The starting design was an 86-residue minibinder directed against a putative ring-cleavage extradiol dioxygenase from Nitrososphaeraceae. All structures and binding outcomes described here were computed, not measured.

Target sequence: MKQNSNSRKKSSNRQRSNNKDIKNDKMKVRKVIETCIYSHDLGSLKKFYSDILGLKVVDEEEGKFVFLKAGASMLLVFNSDRTFPSNDKLPPHGAYGNIHFALEIETGDYEKWKEHLAQNGVAIELEVNWKEARSLYFRDPSGNLVELITPGAWPVDC

Starting design: GVTINLKMSADAMRRMIEALARQVGPGTGLQPTVVIDLTDPDAEIDEDDLAELIEAFRGMSPEEQRQLLALLAEVHEKAEYLKRQQ

Modelled complex:
């Protein structure tokens, strides 16, 4: 009679499992799908991200925005001057400092990226060798901190 | 450009950042490329490499000095996280 009782000692896990079922795979966040940045000079940012970093422009409106594709995610560039009607909450560099984001590159392309950035006059501010990845840090024309990183640093799915 | 390569642990990086913060001043603005190698968790920073970095840092403009310190602090926070991973 106690055999089921010992198995049922895991029933408290069943109650927590019921909560896990409510939070199961049907109802989850999958990824960060867009990163938004703001600038007074969309033209310079468009050239930087499309011509130098190779992101594909998928939509734009002169003076308002440029939307670029970065693999499976989006980079949205907005004109900070055109956010005036909704200006009460959007700082030029974020609430607590410069805006930073990272773009993933192939490990085998790291040295090519260094050479490419140098050839295009982009100064590399810092390089970091992590245990299982490498990073290049530099600024876009608006002063945002951009990082190119190889896979392996973060526990994320490929 | 000048490239300065430094191998160190995450703990040593904190001490390096503190040393650089004491060196903030009016430089004239040649910015080296700094490479931080964190692959060895037991590495001690080479004193000659640190001295070279300090000298280059003192030559950077105040804006470049602030930007590098902020970036190194952010990298150090990431390094502390990655050090704890299995």
């Amino acid at each position: 009679m106690k055999q089921n009782s010992n198995s049922r000692k895991k029933s408290s896990n069943r109650q927590r499992s019921n909560n896990k079922d409510i939070k199961n795979d049907k109802m989850k966040v999958r990824k960060v799908i867009e990163t938004c940045i703001y600038s007074h000079d969309l033209g310079s940012l468009k050239k930087f991200y499309s011509d130098i970093l190779g992101l594909k422009v998928v939509d734009e409106e002169e003076g308002k925005f440029v939307f670029l594709k970065a693999g499976a995610s989006m980079l949205l560039v907005f004109n900070s001057d055109r956010t005036f009607p909704s200006n009460d909450k959007l700082p030029p560099h974020g609430a607590y400092g410069n805006i930073h984001f990272a773009l993933e590159i192939e490990t085998g392309d790291y040295e090519k990226w260094k050479e490419h950035l140098a050839q295009n006059g982009v100064a590399i501010e810092l390089e970091v060798n992590w245990k299982e990845a490498r990073s290049l840090y530099f600024r876009d024309p608006s002063g945002n901190l951009v990082e190119l990183i190889t896979p392996g640093a973060w526990p994320v799915d490929c | 450009g000048v490239t300065i390569n430094l191998k160190m642990s995450a703990d040593a990086m904190r001490r390096m950042i503190e040393a650089l913060a004491r060196q903030v001043g009016p430089g004239t603005g040649l910015q080296p490329t700094v490479v931080i190698d964190l692959t060895d968790p037991d590495a001690e920073i080479d004193e000659d490499d640190l001295a070279e970095l300090i000298e280059a840092f003192r030559g950077m403009s105040p804006e470049e000095q602030r930007q590098l310190l902020a970036l190194l602090a952010e990298v150090h926070e990431k390094a502390e996280y990655l050090k704890r991973q299995q």

The binder sat on the target in two ways. Its second strand paired with a target strand, with binder V34, I36 and the following loop residue L38 making backbone hydrogen bonds to target E127 and N129. Its third helix laid L71, L72, V75, Y81 and L82 across a largely hydrophobic surface that included target L126, V128, W130, Y137, L145 and W154. From that helix, E74 and K78 hydrogen-bonded to target H100, and K78 formed a salt bridge with target E147. Every change below was made in the binder.

## Candidate 1: I36K, Q85L

With I36K and Q85L, the design ranked far worse than the start. No reliable pose was obtained, so contacts could not explain the result. Position 36 lay in the pairing strand near target L126, where a charge may have been unwelcome, while Q85 in helix 3 had made no consistent contact.

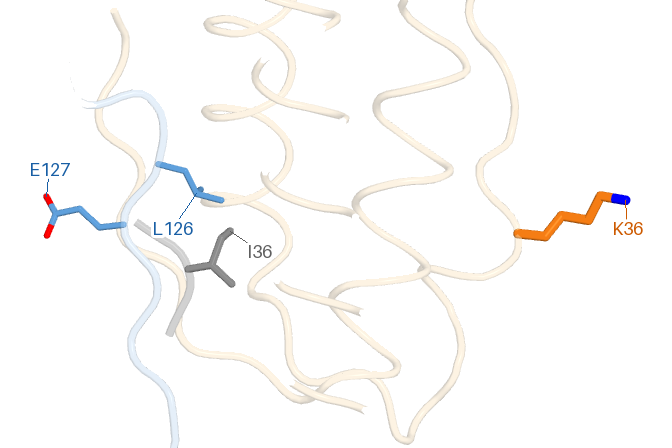
I36K, laid onto the earlier pose, is shown near L126 and E127, with the old side chain gray, the new one orange and target residues blue. These views use one predicted model apiece and draw its polar contacts as dashes; the text goes by what most predictions agree on, which may be fewer bonds.

## Candidate 2: L71P, L82E

Changing helix 3 with L71P and L82E was predicted to be harmful. P71 kept target L126 and L145 but lost E125 and Y137, and proline also tends to disrupt helices. E82 left target W130, A153 and W154 for a hydrogen bond to the backbone of K131. Either loss of hydrophobic cover could have contributed.

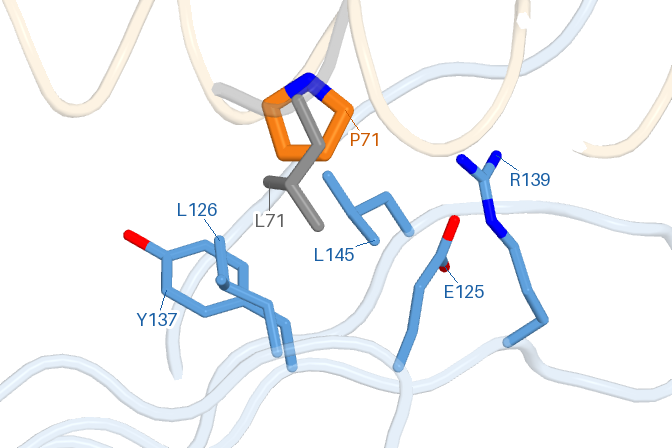
L71P is shown with target E125, L126, Y137 and L145.

## Candidate 3: L71M, L72I, E74H

The combination of L71M, L72I and E74H ranked worse. M71 retained the leucine's partners, and H74 hydrogen-bonded to target Y137 as well as H100. I72, however, no longer held target L126. That loss, or the poorer fit of a β-branched residue in a helix, may have outweighed the added bond.

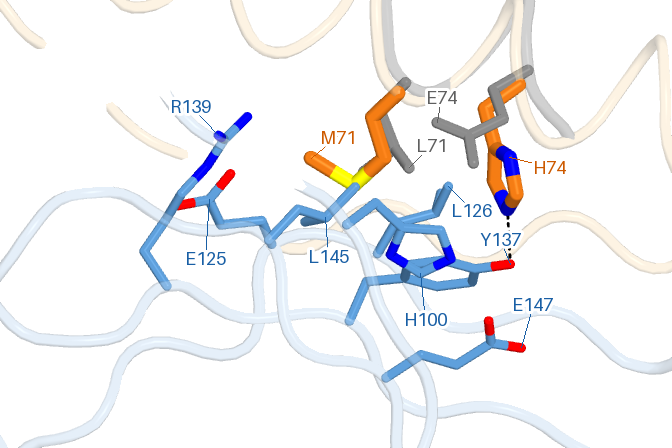
L71M and E74H are shown with target H100, L126, Y137 and L145.

## Candidate 4: V34I, L72E

V34I together with L72E also ranked worse. I34 preserved the valine's contact with target L126 and its backbone pairing with E127, whereas E72 only grazed L126. Putting a carboxylate beside that hydrophobic residue seemed the likelier cost.

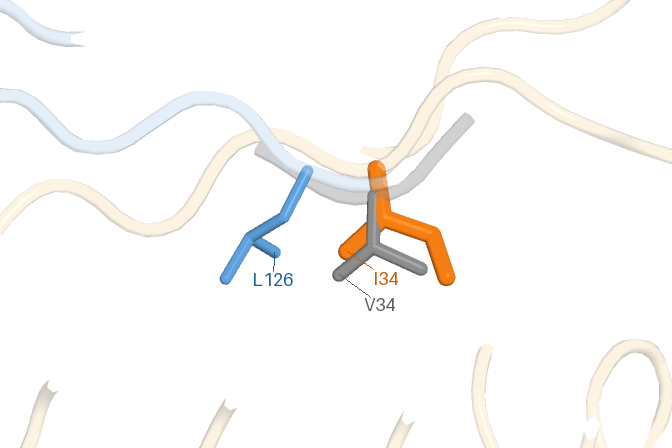
V34I is shown beside target L126.

## Candidate 5: L68F, L72Y

The aromatic pair L68F and L72Y was predicted to be very harmful. Y72 still met target L126, but F68 lost the leucine's faint contact with E125. Binder L71 also came away from target L145, and binder L82 from W154, suggesting that the bulky rings had unseated the helix.

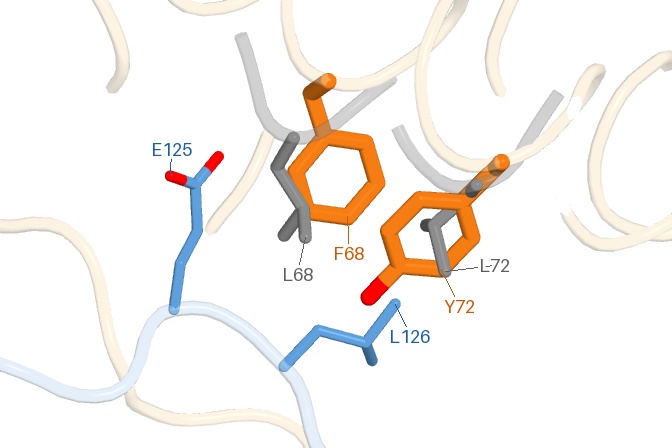
L72Y and L68F are shown with target E125 and L126.

## Candidate 6: V24Q, I36L

V24Q with I36L ranked better and became the running best. Loop position 24 stayed clear of the target. L36 kept the backbone bonds and added side-chain contact with target L126. Binder T33 now rested against target I124 and V34 gained a backbone bond to E125, although D37 left N129. A better-seated strand was a plausible explanation, but neither change was tested alone.

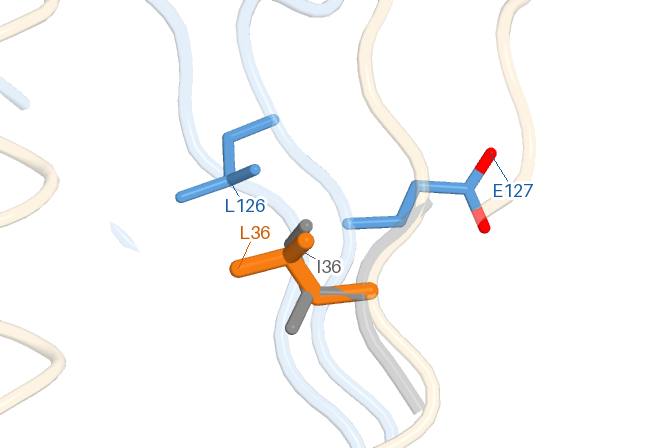
I36L is shown with target L126 and E127.

## Candidate 7: K7R, L36I

Adding K7R and reverting position 36 with L36I ranked worse than the new running best. Position 7, in strand 1, was outside the interface, and I36 had the same partners as leucine. Binder V34 lost its bond to target E125 while D37 regained N129, small shifts that did not clearly account for the outcome.

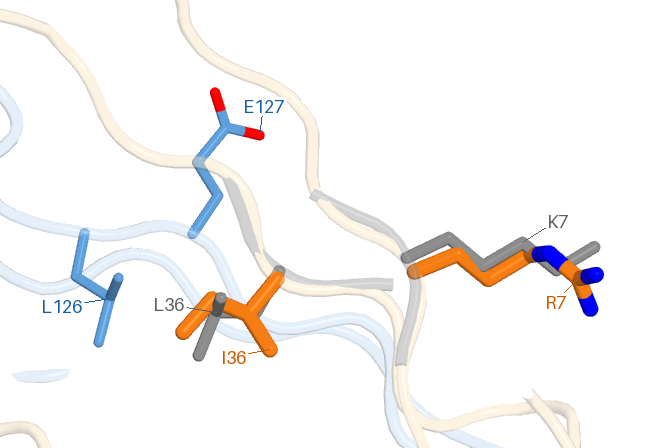
L36I and K7R are shown, with target L126 and E127 drawn.

## Candidate 8: V35T, L68I

V35T and L68I were together predicted to be harmful. Locally both gained: T35 added a hydrogen bond to target E127, and I68 sat more firmly against E125. However, binder T33 detached from target I124 and V34 lost its bond to E125, so the gains may have come at the expense of that end of the strand.

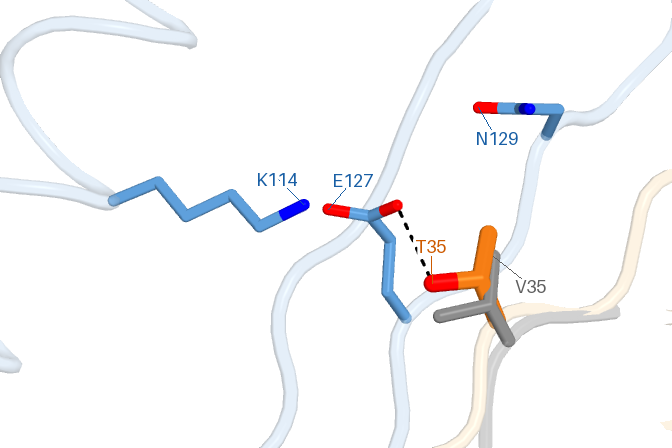
V35T is shown with target K114, E127 and N129.

## Candidate 9: L68Q, L71I

The candidate carrying L68Q and L71I ranked far worse. Q68, like leucine, only brushed target E125. I71 kept target Y137 and L145 but gave up E125 and L126. Branching close to the backbone probably left isoleucine unable to span the same patch, despite its similar hydrophobicity.

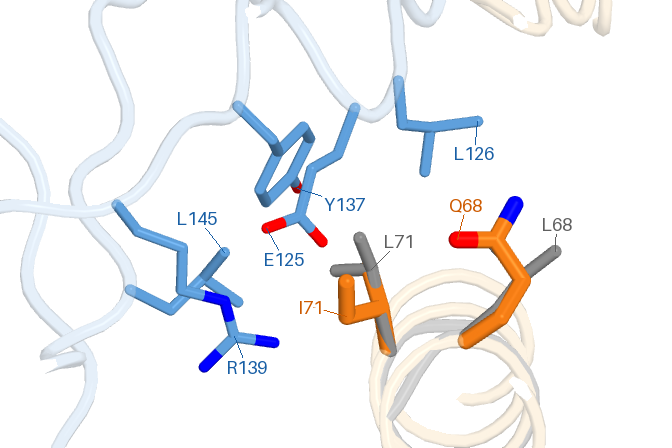
L71I and L68Q are shown near target E125, L126, Y137 and L145, with the old binder laid onto the new pose.

## Candidate 10: L36A, T39Q, E74D

A worse ranking followed L36A, T39Q and E74D. Q39 lay against target N129 as threonine had, but both shortened side chains lost partners. A36 kept its backbone bonds without reaching target L126, and D74 fell short of H100. Binder V34 also lost its bond to target E125, and new contacts between D37 and target N129 apparently did not compensate.

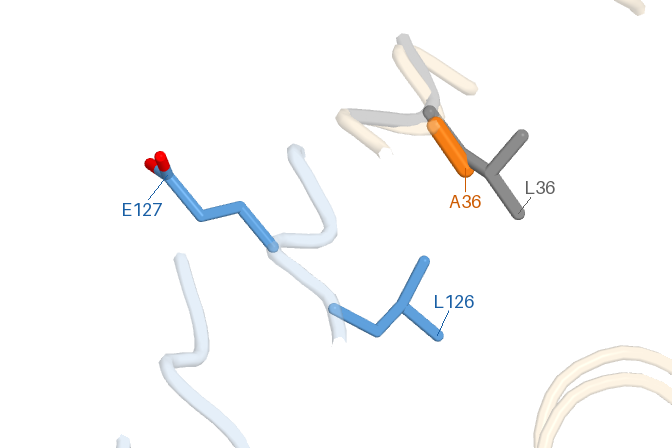
L36A is shown with target L126 and E127.

## Candidate 11: R22A, Q23N, T39S

R22A, Q23N and T39S were jointly predicted to be helpful, and all were carried forward. The helix 1 positions, 22 and 23, remained off the target. Where T39 had leaned on target N129, S39 made a backbone hydrogen bond to it, perhaps because the smaller residue let the loop settle closer. Binder D37 also regained N129. The gain came even though V34 lost its bond to target E125.

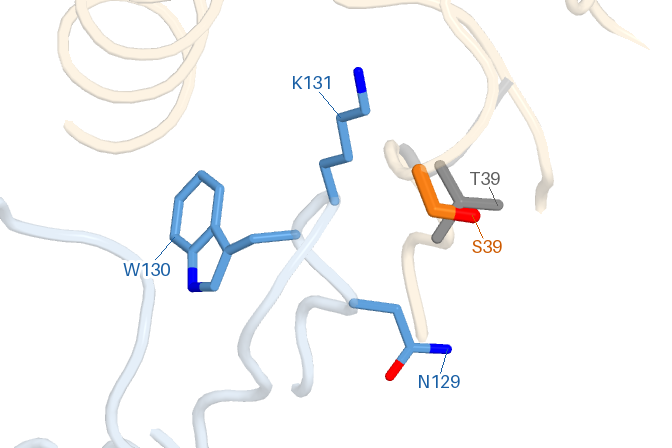
T39S is shown with target N129, W130 and K131.

## Candidate 12: T33W, K78Y

Introducing T33W and K78Y ranked worse. W33 reached target K114 and E127 but lost threonine's hydrogen bond to the I124 backbone. Y78 gave up the salt bridge with target E147 and bonded to the backbone of A153, while binder L82 lost A153 and W154. The tyrosine may therefore have displaced a useful neighbor as well as removing a complementary charge.

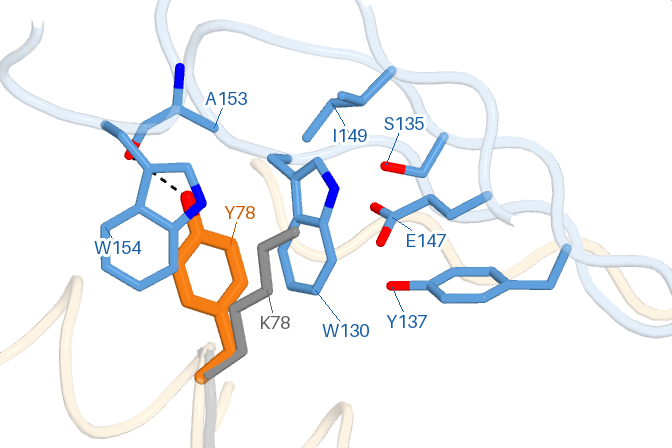
K78Y is shown with target W130, E147, A153 and W154.

## Candidate 13: V34A, L38G

Trimming two side chains with V34A and L38G was predicted to be strongly harmful. Backbone bonds to target E127 and N129 survived, but A34 no longer covered L126, and G38 left V128 and W130 behind. Strand pairing evidently needed hydrophobic support, and glycine may also have loosened the loop.

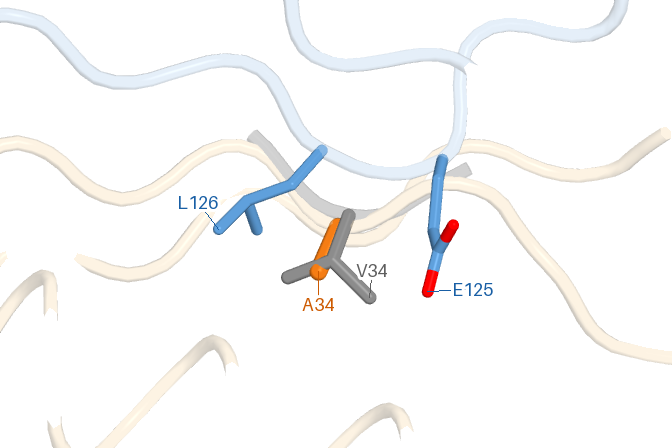
V34A is shown with target E125 and L126.

## Candidate 14: P32V, P41E

Replacing two prolines, through P32V and P41E, ranked better and gave the next running best. Loop position 41 stayed off the target, and V32 only skimmed target I124 and E125, much as proline had skimmed E125. Binder V34 recovered its backbone bond to E125. Valine suits a strand better than proline and may have steadied the pairing, although a contribution from E41 could not be excluded.

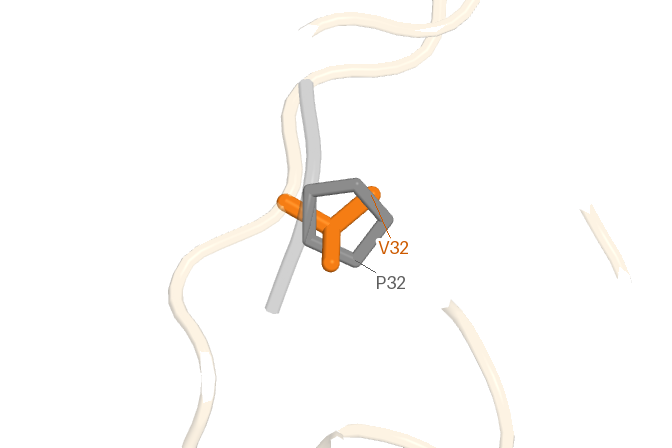
P32V is shown, with no target residue close enough to be drawn.

## Candidate 15: L36I, S39T

The reversions L36I and S39T were predicted to be harmless, ranking about level with the running best, and were not kept. I36 matched leucine's contacts. T39 traded the backbone bond to target N129 for side-chain contact, and binder K78 regained a hydrogen bond to target H100. The tie cautioned against crediting the earlier gains to L36 or S39 alone.

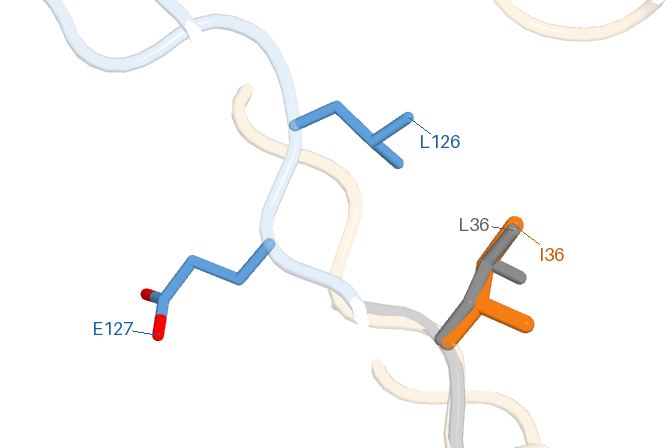
L36I is shown with target L126 and E127.

## Candidate 16: L68Q, V75R

L68Q combined with V75R ranked worse. Q68 again stayed at the margin of target E125. R75 formed a salt bridge with target E147 and a hydrogen bond to Y137, but abandoned the valine's contacts with L126 and V128. Binder S39 lost its bond to target N129, and L71 left E125. The polar gains probably did not repay placing a long, charged residue in the hydrophobic center.

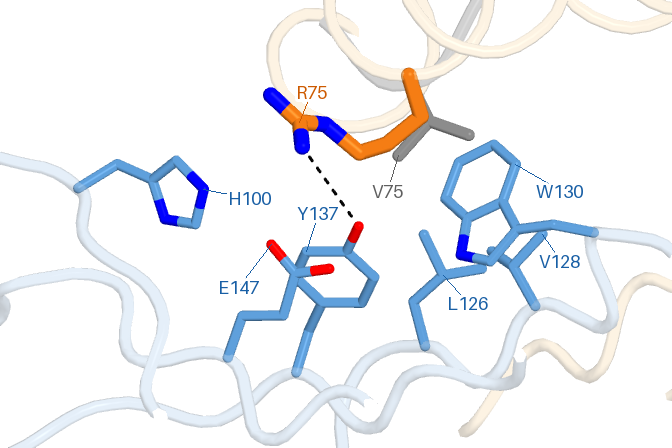
V75R is shown with target L126, V128, W130, Y137 and E147.

## The final design

Candidate 14 was the overall best. It carried R22A, Q23N, V24Q, P32V, I36L, T39S and P41E, ranked far better than the start and had a confidently predicted interface.

Final sequence: GVTINLKMSADAMRRMIEALAANQGPGTGLQVTVVLDLSDEDAEIDEDDLAELIEAFRGMSPEEQRQLLALLAEVHEKAEYLKRQQ

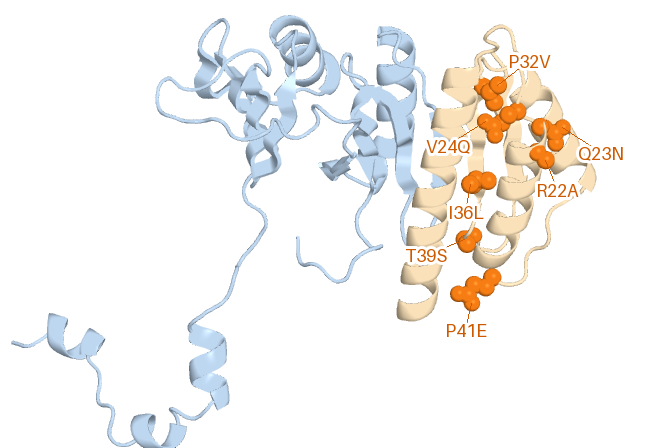
The final complex is shown with the target pale blue, the binder pale orange and side chains that differ from the start as orange spheres.

## What the predictions favored

Because changes came in groups, preferences at single positions remained inferences. The predictions favored a binder strand paired with target E125, E127 and N129 and backed by aliphatic side chains: V34 and leucine or isoleucine at 36 against target L126, and L38 against V128 and W130. A small polar T33 suited target I124, valine at 32 accompanied a gain, and serine or threonine served at 39.

In helix 3, they favored keeping L71, L72 and V75 over the patch formed by target L126, V128, Y137 and L145, with Y81 and L82 against W154. The polar edge was best served by keeping E74 near target H100 and the positive K78 opposite E147. Every candidate that altered this helix ranked worse.

The features to avoid were charges at hydrophobic contacts, proline or isoleucine at 71, aromatic bulk at 68, 72 or 78, and truncation at 34, 36 or 38. Added side-chain hydrogen bonds or salt bridges did not improve the ranking when existing hydrophobic contacts were lost alongside them.